# Fitting a nanobody to an MmcQ/YjbR family protein

The site on this MmcQ/YjbR family DNA-binding protein from Enterobacterales is largely helical, with leucines and a tyrosine lying among charged and polar side chains. A binder must cover the greasy surface while leaving the polar groups with partners or access to water.

Target sequence: MTNSDLLTYCMSKPGAEQSVHSDWKATQIKSNGVLFAMVHEVKGRPAVSLKSTPALAELLREEHNDIFPSQHLNKSHWSTLYLDGSLKDSQIYYLVDASFDQIATVK

Starting nanobody: QLQLVESGGGLVQAGGSMRLSCAASRNDKFVYSGWHRQAPGKQRELVAKILVGETSYADSVKGRFTISRDNTKNTVYLQMNSLKVEDTAVYYCAAFGVYSEGIYWGQGTQVTVSS

Co-folded model of the target and the binder:
Amino acid sequence: MTNSDLLTYCMSKPGAEQSVHSDWKATQIKSNGVLFAMVHEVKGRPAVSLKSTPALAELLREEHNDIFPSQHLNKSHWSTLYLDGSLKDSQIYYLVDASFDQIATVK
Amino acid sequence: QLQLVESGGGLVQAGGSMRLSCAASRNDKFVYSGWHRQAPGKQRELVAKILVGETSYADSVKGRFTISRDNTKNTVYLQMNSLKVEDTAVYYCAAFGVYSEGIYWGQGTQVTVSS
Repeated sequence: MTNSDLLTYCMSKPGAEQSVHSDWKATQIKSNGVLFAMVHEVKGRPAVSLKSTPALAELLREEHNDIFPSQHLNKSHWSTLYLDGSLKDSQIYYLVDASFDQIATVK
Repeated sequence: QLQLVESGGGLVQAGGSMRLSCAASRNDKFVYSGWHRQAPGKQRELVAKILVGETSYADSVKGRFTISRDNTKNTVYLQMNSLKVEDTAVYYCAAFGVYSEGIYWGQGTQVTVSS
């Protein structure tokens, strides 16, 4: 999928607002002021950075070559994945949903 | 706290079938559900998994084992057909939810395949 396809999906989430981080050339998507997705490019490829628990991030990175630690965000909780790699669109959307759910639940 | 309880193990003859169940104590949004096994003297190995909605299997069980999930019962199943003596092991279920701080493991269920 493209960055535009992913942006459209992220913006469908309740309360989603986007803004540009000019230094990183990235679009940040927040819900109620809390970041859940960052859409950008890594090595010229379309990518998204998403939040998870550190344990889940380790599992995902071990299982998928296209998932790796974020360069700009907290590496324990934020992983970057390529949109044009081996992950199916349904898997990418699932991980966006998981990231949104992570920030939507208050404990 | 999330708890996983395996059931359905036991003794079965080679060529037979068996279905394992793994019930979760609460309705977490699971990213990962899996079955692992450990034979005597061997390391625990992945048998089958559902990761981000996609199933995969160890080569040794492809075509014989099927993993599935019933979200209404918070239960993951392993259907094991055409069982072989080398399938003898303790079978463990594992899960990750979106809020998990680590992999949750069940206590294990013994599967013994006799010739």

Every structure and outcome here is computed, and none is measured. Numbering runs sequentially along each chain, not by an antibody scheme. Target residues are labelled as such, and all others belong to the nanobody. Each variant is built from and compared with the baseline, the best design so far.

## Variant 1

Problem: Glu101 in CDR3 only grazes target Thr53, Pro54 and Ala55. Does Glu101 to Leu hurt predicted binding?

Solution: Yes, predicted binding suffers greatly, and no reliable pose emerges. The charge or polarity of glutamate may matter, but its faint contacts do not explain so large a loss.

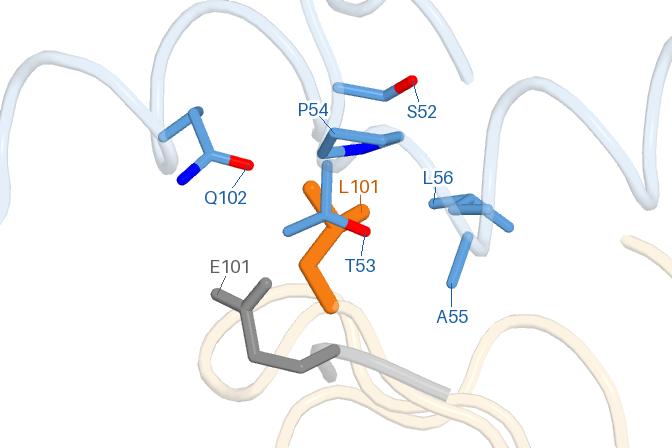
Glu101 to Leu, overlaid on the baseline pose near target Thr53, Pro54 and Ala55, with the old side chain gray, the new one orange and target residues blue. Each close-up shows one of several predicted models, with close polar atoms joined by dashes; some don't hold up in repeat predictions, and the text doesn't count them.

## Variant 2

Problem: Tyr32 in CDR1 rests against target Leu59. Is Tyr32 to Leu expected to gain or lose affinity?

Solution: It is expected to lose a great deal, and the nanobody cannot be placed with confidence. Leucine is hydrophobic too, but probably cannot replace the broad face of the ring.

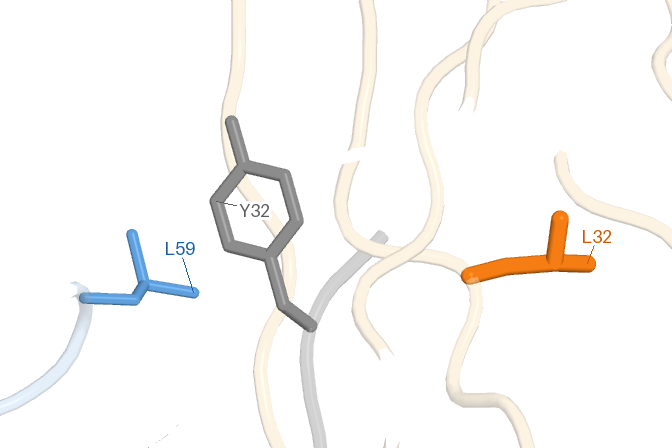
Tyr32 to Leu, overlaid on the baseline pose beside target Leu59.

## Variant 3

Problem: Val52 in CDR2 sits against target Gln91, Tyr94 and Leu95. For Val52 to Ala, which way does predicted binding move?

Solution: Upward: predicted binding improves, and this becomes the baseline. Alanine keeps all three contacts, while neighboring Leu51 gains a backbone hydrogen bond to target Gln91. The smaller side chain probably lets the loop settle closer to the helix.

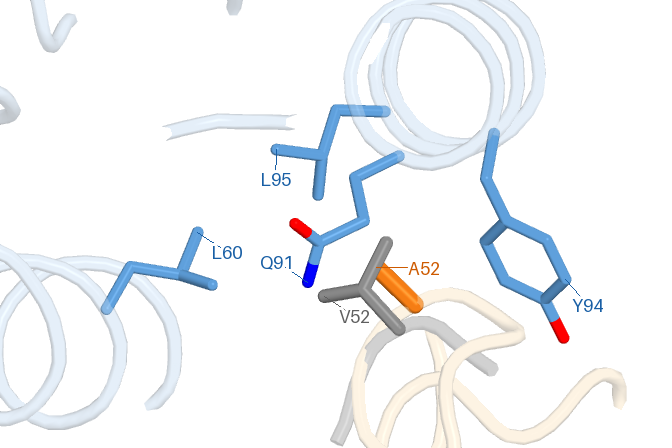
Val52 to Ala among target Leu60, Gln91, Tyr94 and Leu95.

## Variant 4

Problem: Val31 in CDR1 touches target Leu56, and Ala52 meets target Gln91, Tyr94 and Leu95. Do Val31 to Ile and Ala52 to Val together hurt modelled binding?

Solution: Yes, modelled binding suffers. Ile31 adds contact with target Tyr94 and Val52 keeps the same partners, but hydrogen bonds from Leu51 to target Gln91 and Glu54 to target Ser90 disappear. Extra bulk may hold CDR2 away, consistent with variant 3.

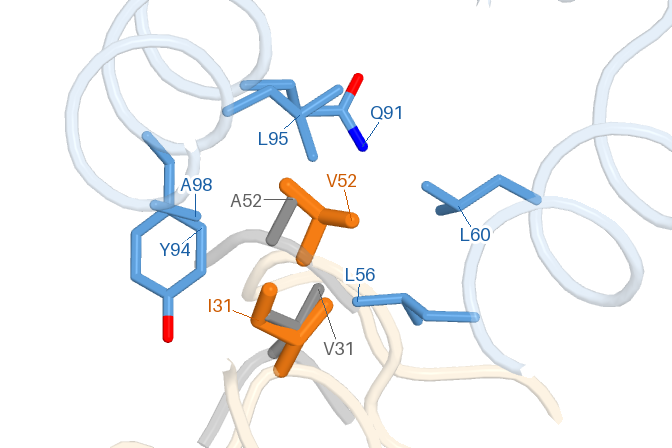
Val31 to Ile and Ala52 to Val near target Leu56, Gln91, Tyr94 and Leu95.

## Variant 5

Problem: Phe30 in CDR1 makes a backbone hydrogen bond to target Tyr94, while Phe96 in CDR3 covers target Ala55, Leu56 and Leu59. Does predicted affinity rise or fall with Phe30 to Leu plus Phe96 to Ser?

Solution: It is predicted to rise, and both swaps enter the baseline. Leu30 keeps the backbone bond. Ser96 has no lasting target contact, but Leu51 now reaches target Leu59 and Leu60. Removing a ring may let the surfaces fit differently, though this pair alone cannot assign the credit.

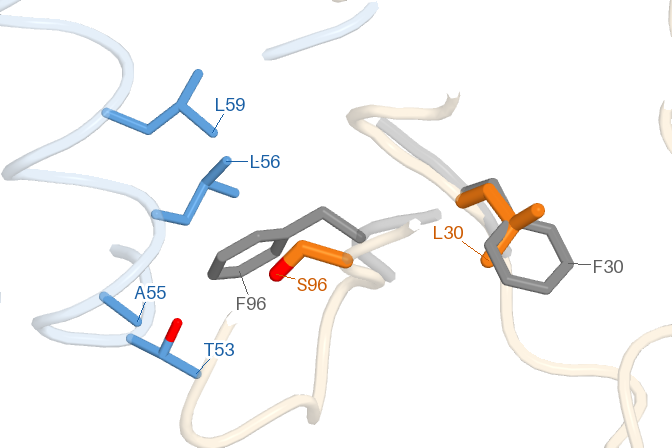
Phe30 to Leu and Phe96 to Ser, with target Ala55, Leu56 and Leu59.

## Variant 6

Problem: In CDR2, Leu51 touches target Leu59, Leu60 and Glu63 and makes a backbone bond to target Gln91. Ala52 faces target Gln91, Tyr94 and Leu95. Which way do Leu51 to Tyr and Ala52 to Leu move computed binding?

Solution: Downward: computed binding deteriorates sharply. Tyr51 hydrogen bonds to target His64 but gives up both leucines and the backbone bond. Leu52 keeps its partners, while Tyr32 loses target Leu59. The larger pair seems to disrupt more packing than a new hydrogen bond repays.

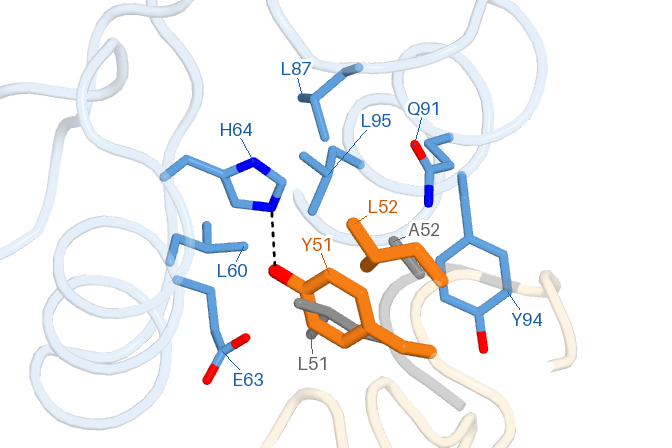
Leu51 to Tyr and Ala52 to Leu near target Glu63, His64, Gln91 and Tyr94.

## Variant 7

Problem: Ala52 lies against target Gln91, Tyr94 and Leu95. Is Ala52 to Trp predicted to hurt binding?

Solution: Yes, predicted binding suffers badly, with no dependable pose. An indole ring probably cannot fit where a methyl group suffices.

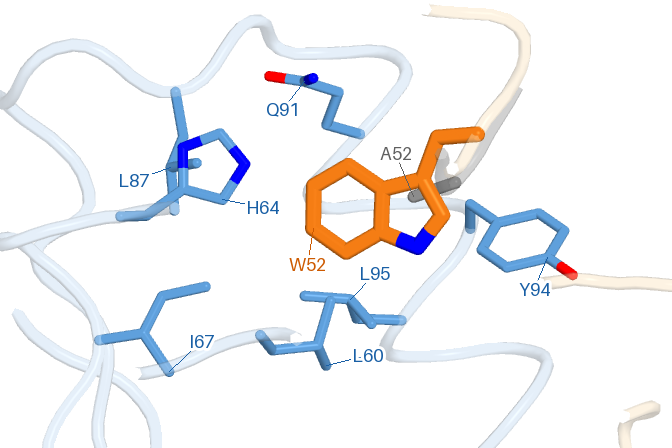
Ala52 to Trp among target Leu60, His64, Gln91, Tyr94 and Leu95.

## Variant 8

Problem: Val98 in CDR3 contacts target Ala98, Asp101 and Gln102. Assess whether Val98 to Thr is expected to gain or lose affinity.

Solution: It is expected to lose affinity. Threonine keeps those contacts, but the salt bridge from Lys29 to target Asp101 goes. Valine and threonine are similar in shape, so the cost may come from partly burying a hydroxyl.

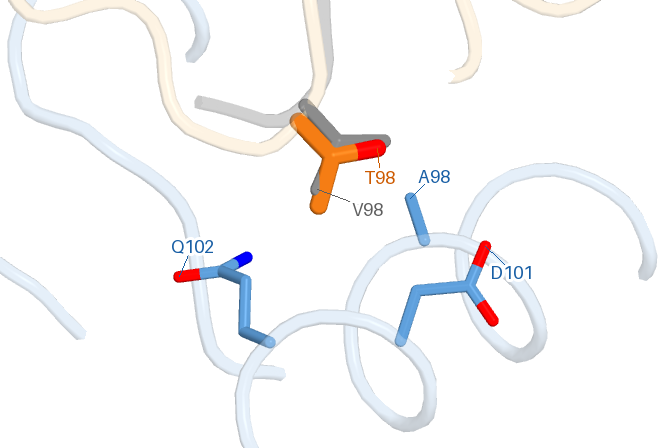
Val98 to Thr beside target Ala98, Asp101 and Gln102.

## Variant 9

Problem: In CDR1, Lys29 touches target Tyr94 and forms salt bridges with target Asp97 and Asp101. Val31 meets target Leu56 and Tyr94. Which direction does modelled binding take with Lys29 to Phe and Val31 to Ile?

Solution: Modelled binding falls steeply. Phe29 lies against both aspartates but cannot pair with their charges. Ile31 trades target Tyr94 for target Ala98, and Ala52 also loses that tyrosine. The missing salt bridges are a plausible cause, though neither swap is isolated.

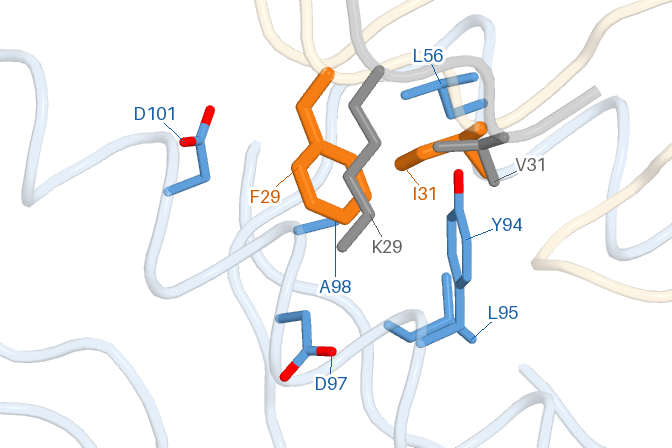
Lys29 to Phe and Val31 to Ile near target Leu56, Tyr94, Asp97 and Asp101.

## Variant 10

Problem: Val31 rests on target Leu56 and Tyr94. Glu54 in CDR2 pairs with target Lys88, hydrogen bonds to target Ser90 and touches target Gln91. Do Val31 to Lys and Glu54 to Gln hurt predicted binding?

Solution: Yes, predicted binding suffers severely, and the pose becomes uncertain. One swap brings a charge to a greasy patch and the other removes a salt bridge partner, so either or both could be responsible.

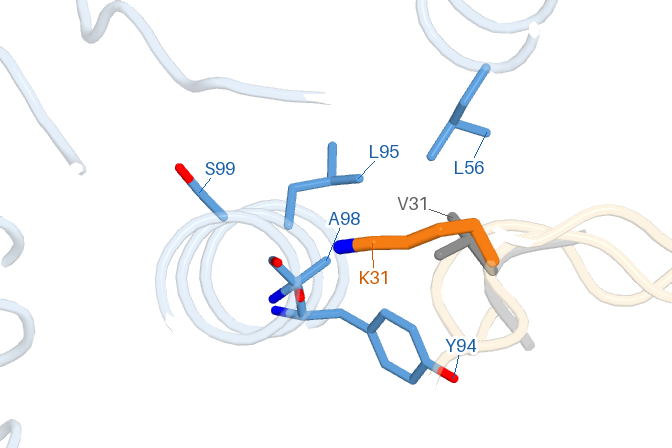
Val31 to Lys, overlaid on the baseline pose near target Leu56, Tyr94 and Leu95.

## Variant 11

Problem: Ser100 in CDR3 makes a backbone hydrogen bond to target Thr53. Is Ser100 to Asp expected to gain or lose affinity?

Solution: A large loss is expected. Asp100 keeps the backbone bond, so the contacts leave this result unexplained.

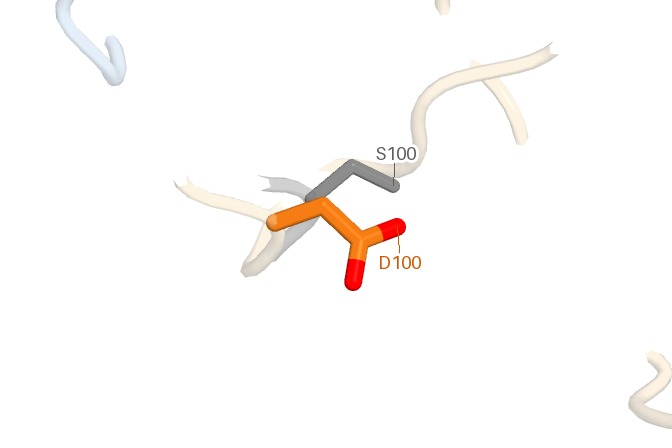
Ser100 to Asp, with no target residue near enough to draw.

## Variant 12

Problem: Val98 meets target Ala98, Asp101 and Gln102, while Glu101 brushes target Ala55. For Val98 to Leu with Glu101 to Arg, indicate the direction of any predicted change in binding.

Solution: Downward, by a wide predicted margin. Both positions keep their partners, but the backbone bonds from Leu51 to target Gln91 and Ser100 to target Thr53 vanish. Added bulk, reversed charge or both may shift the nanobody.

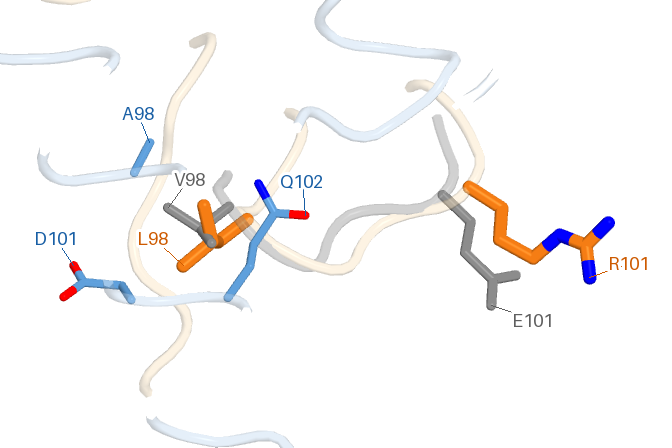
Val98 to Leu and Glu101 to Arg, with target Ala98, Asp101 and Gln102.

## Variant 13

Problem: Lys29 touches target Tyr94 and pairs with target Asp97 and Asp101, while Glu101 skims target Ala55. Do Lys29 to Arg and Glu101 to Trp hurt computed binding?

Solution: Yes, computed binding suffers. Arg29 touches more of the helix but keeps a salt bridge only to target Asp101. Trp101 stays peripheral, and Val98 loses target Asp101 and Gln102. Either larger side chain might disturb the fit.

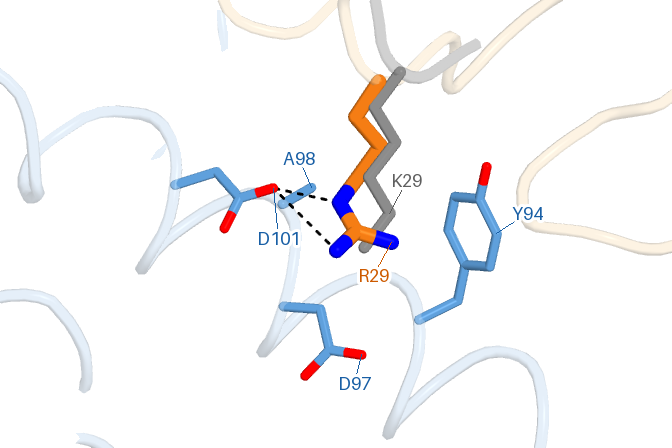
Lys29 to Arg beside target Tyr94, Asp97, Ala98 and Asp101.

## Variant 14

Problem: Tyr32 leans on target Leu59. Assess whether Tyr32 to Asn raises or lowers predicted affinity.

Solution: It lowers predicted affinity greatly, leaving no trustworthy pose. A polar replacement fares poorly, as the aliphatic one does, which suggests that tyrosine's size or ring shape matters.

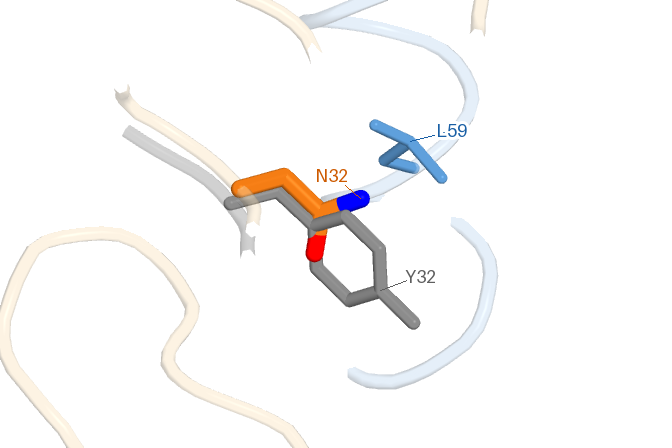
Tyr32 to Asn beside target Leu59.

## Variant 15

Problem: Glu54 has a salt bridge with target Lys88, a hydrogen bond to target Ser90 and contact with target Gln91. Which way does Glu54 to Arg move modelled binding?

Solution: Downward: modelled binding deteriorates. Arginine still touches target Lys88 and Gln91 but makes neither polar bond. Placing a positive charge beside lysine probably turns attraction into repulsion.

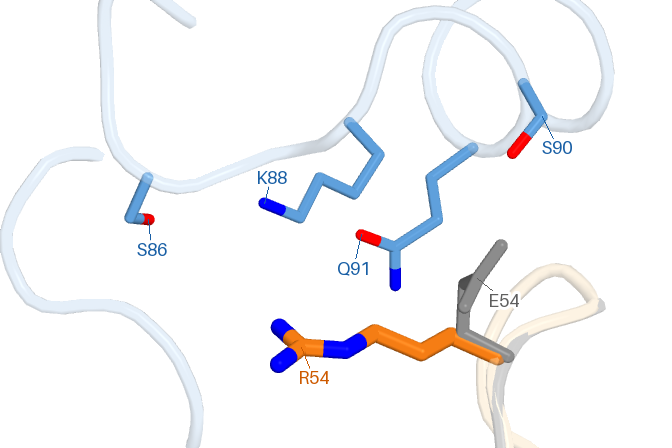
Glu54 to Arg near target Lys88, Ser90 and Gln91.

## Variant 16

Problem: Ala52 contacts target Gln91, Tyr94 and Leu95, and Ser100 makes a backbone bond to target Thr53. Do Ala52 to Val and Ser100 to Gln hurt predicted binding?

Solution: Yes, predicted binding suffers. Both positions keep their contacts, but the backbone bond to target Gln91 passes from Leu51 to Val52, and Tyr99 loses its hydrogen bond to the backbone of target Asp101. Crowding at position 52 would fit earlier variants, though Gln100 may contribute.

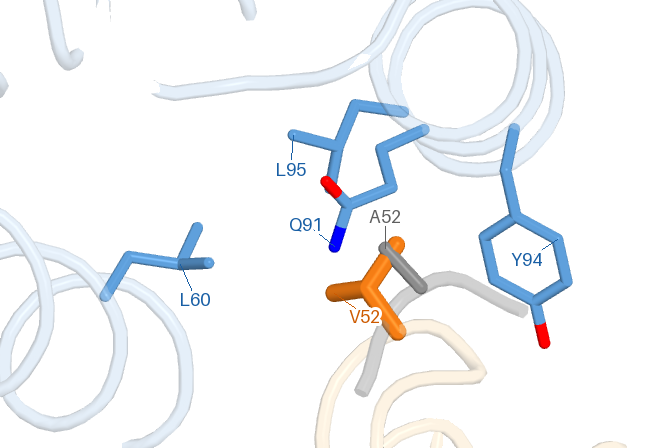
Ala52 to Val among target Leu60, Gln91, Tyr94 and Leu95.

## Variant 17

Problem: Val98 sits against target Ala98, Asp101 and Gln102. Is Val98 to His expected to gain or lose affinity?

Solution: It is expected to lose heavily. Histidine gains a hydrogen bond to target Asp101 but leaves target Gln102, and Ser100 loses its bond to target Thr53. This spot appears to suit a compact nonpolar group.

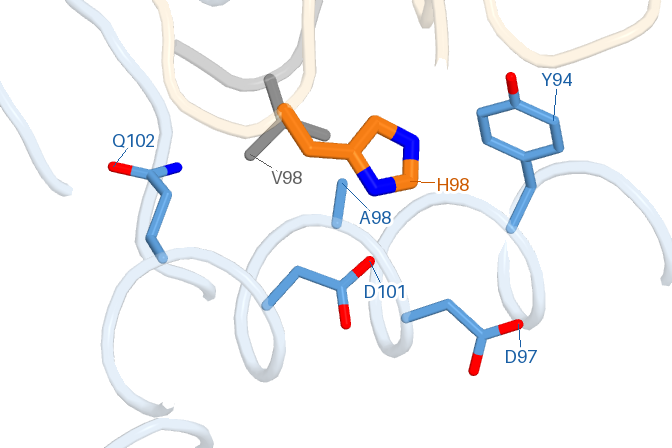
Val98 to His near target Ala98, Asp101 and Gln102.

## Variant 18

Problem: Leu30 makes a backbone hydrogen bond to target Tyr94. For Leu30 to Phe, which way does predicted binding move?

Solution: Upward: predicted binding improves, and this becomes the baseline. The backbone bond persists and Tyr99 loses contact with target Gln102, so the contacts do not explain the gain. The ring may support the shape of CDR1. Since undoing this half of variant 5 helps, that earlier gain points to Phe96 to Ser.

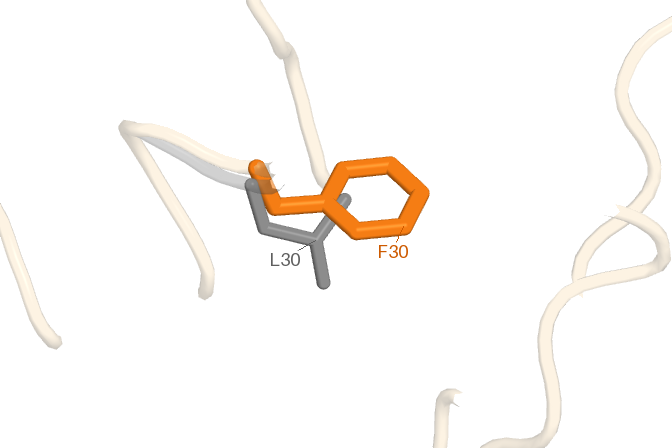
Leu30 to Phe, with no target residue near enough to draw.

## Variant 19

Problem: Asp28 in CDR1 has no persistent contact with the target. Does Asp28 to Ile hurt predicted binding?

Solution: No, the prediction is essentially neutral, and the baseline keeps Asp28. Isoleucine does not engage the target either, which probably explains the tolerance.

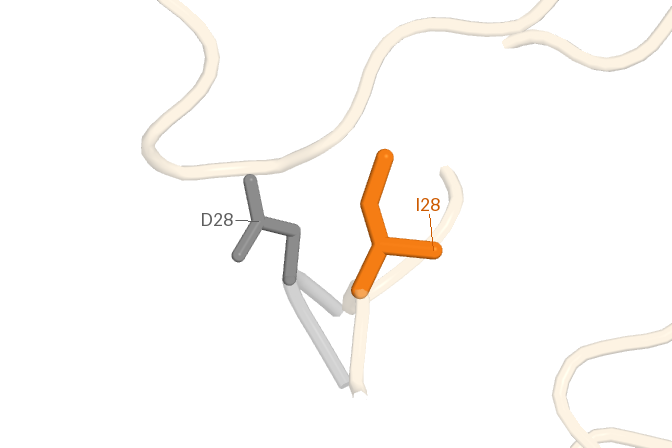
Asp28 to Ile, with no target residue near enough to draw.

## What the target asks of a binder

The best design overall is variant 18: QLQLVESGGGLVQAGGSMRLSCAASRNDKFVYSGWHRQAPGKQRELVAKILAGETSYADSVKGRFTISRDNTKNTVYLQMNSLKVEDTAVYYCAASGVYSEGIYWGQGTQVTVSS

It carries Val52 to Ala and Phe96 to Ser and is predicted to bind far better than the starting nanobody, with moderate confidence in the modelled interface.

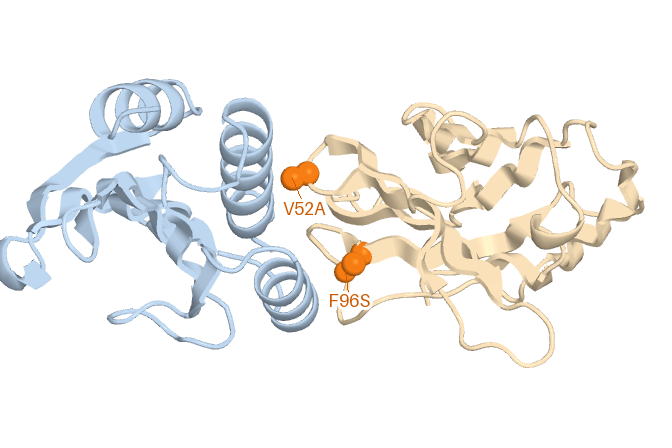
The final complex, with the target pale blue, the nanobody pale orange and the changed side chains, Ala52 and Ser96, as orange spheres.

The predictions favor a closely fitted nonpolar center. That means tiny Ala52 against target Gln91, Tyr94 and Leu95, aromatic Tyr32 on target Leu59, and compact Val98 on target Ala98. Aliphatic Val31 and Leu51 cover target Leu56 and Leu60, although both are varied only in paired swaps.

Around that center, the predictions favor complementary charges: Glu54 with target Lys88, Lys29 with target Asp101, and the untested Lys49 with target Glu63. They also prefer serine to phenylalanine at position 96, and they favor keeping Phe30, Ser100 and Glu101 for reasons the contacts do not reveal.

The changes they disfavor are bulk at position 52, polar or larger groups at 98, loss of the ring at 32 and charge reversal at 54. In these models, a new side-chain hydrogen bond does not make up for disturbed packing and lost backbone bonds.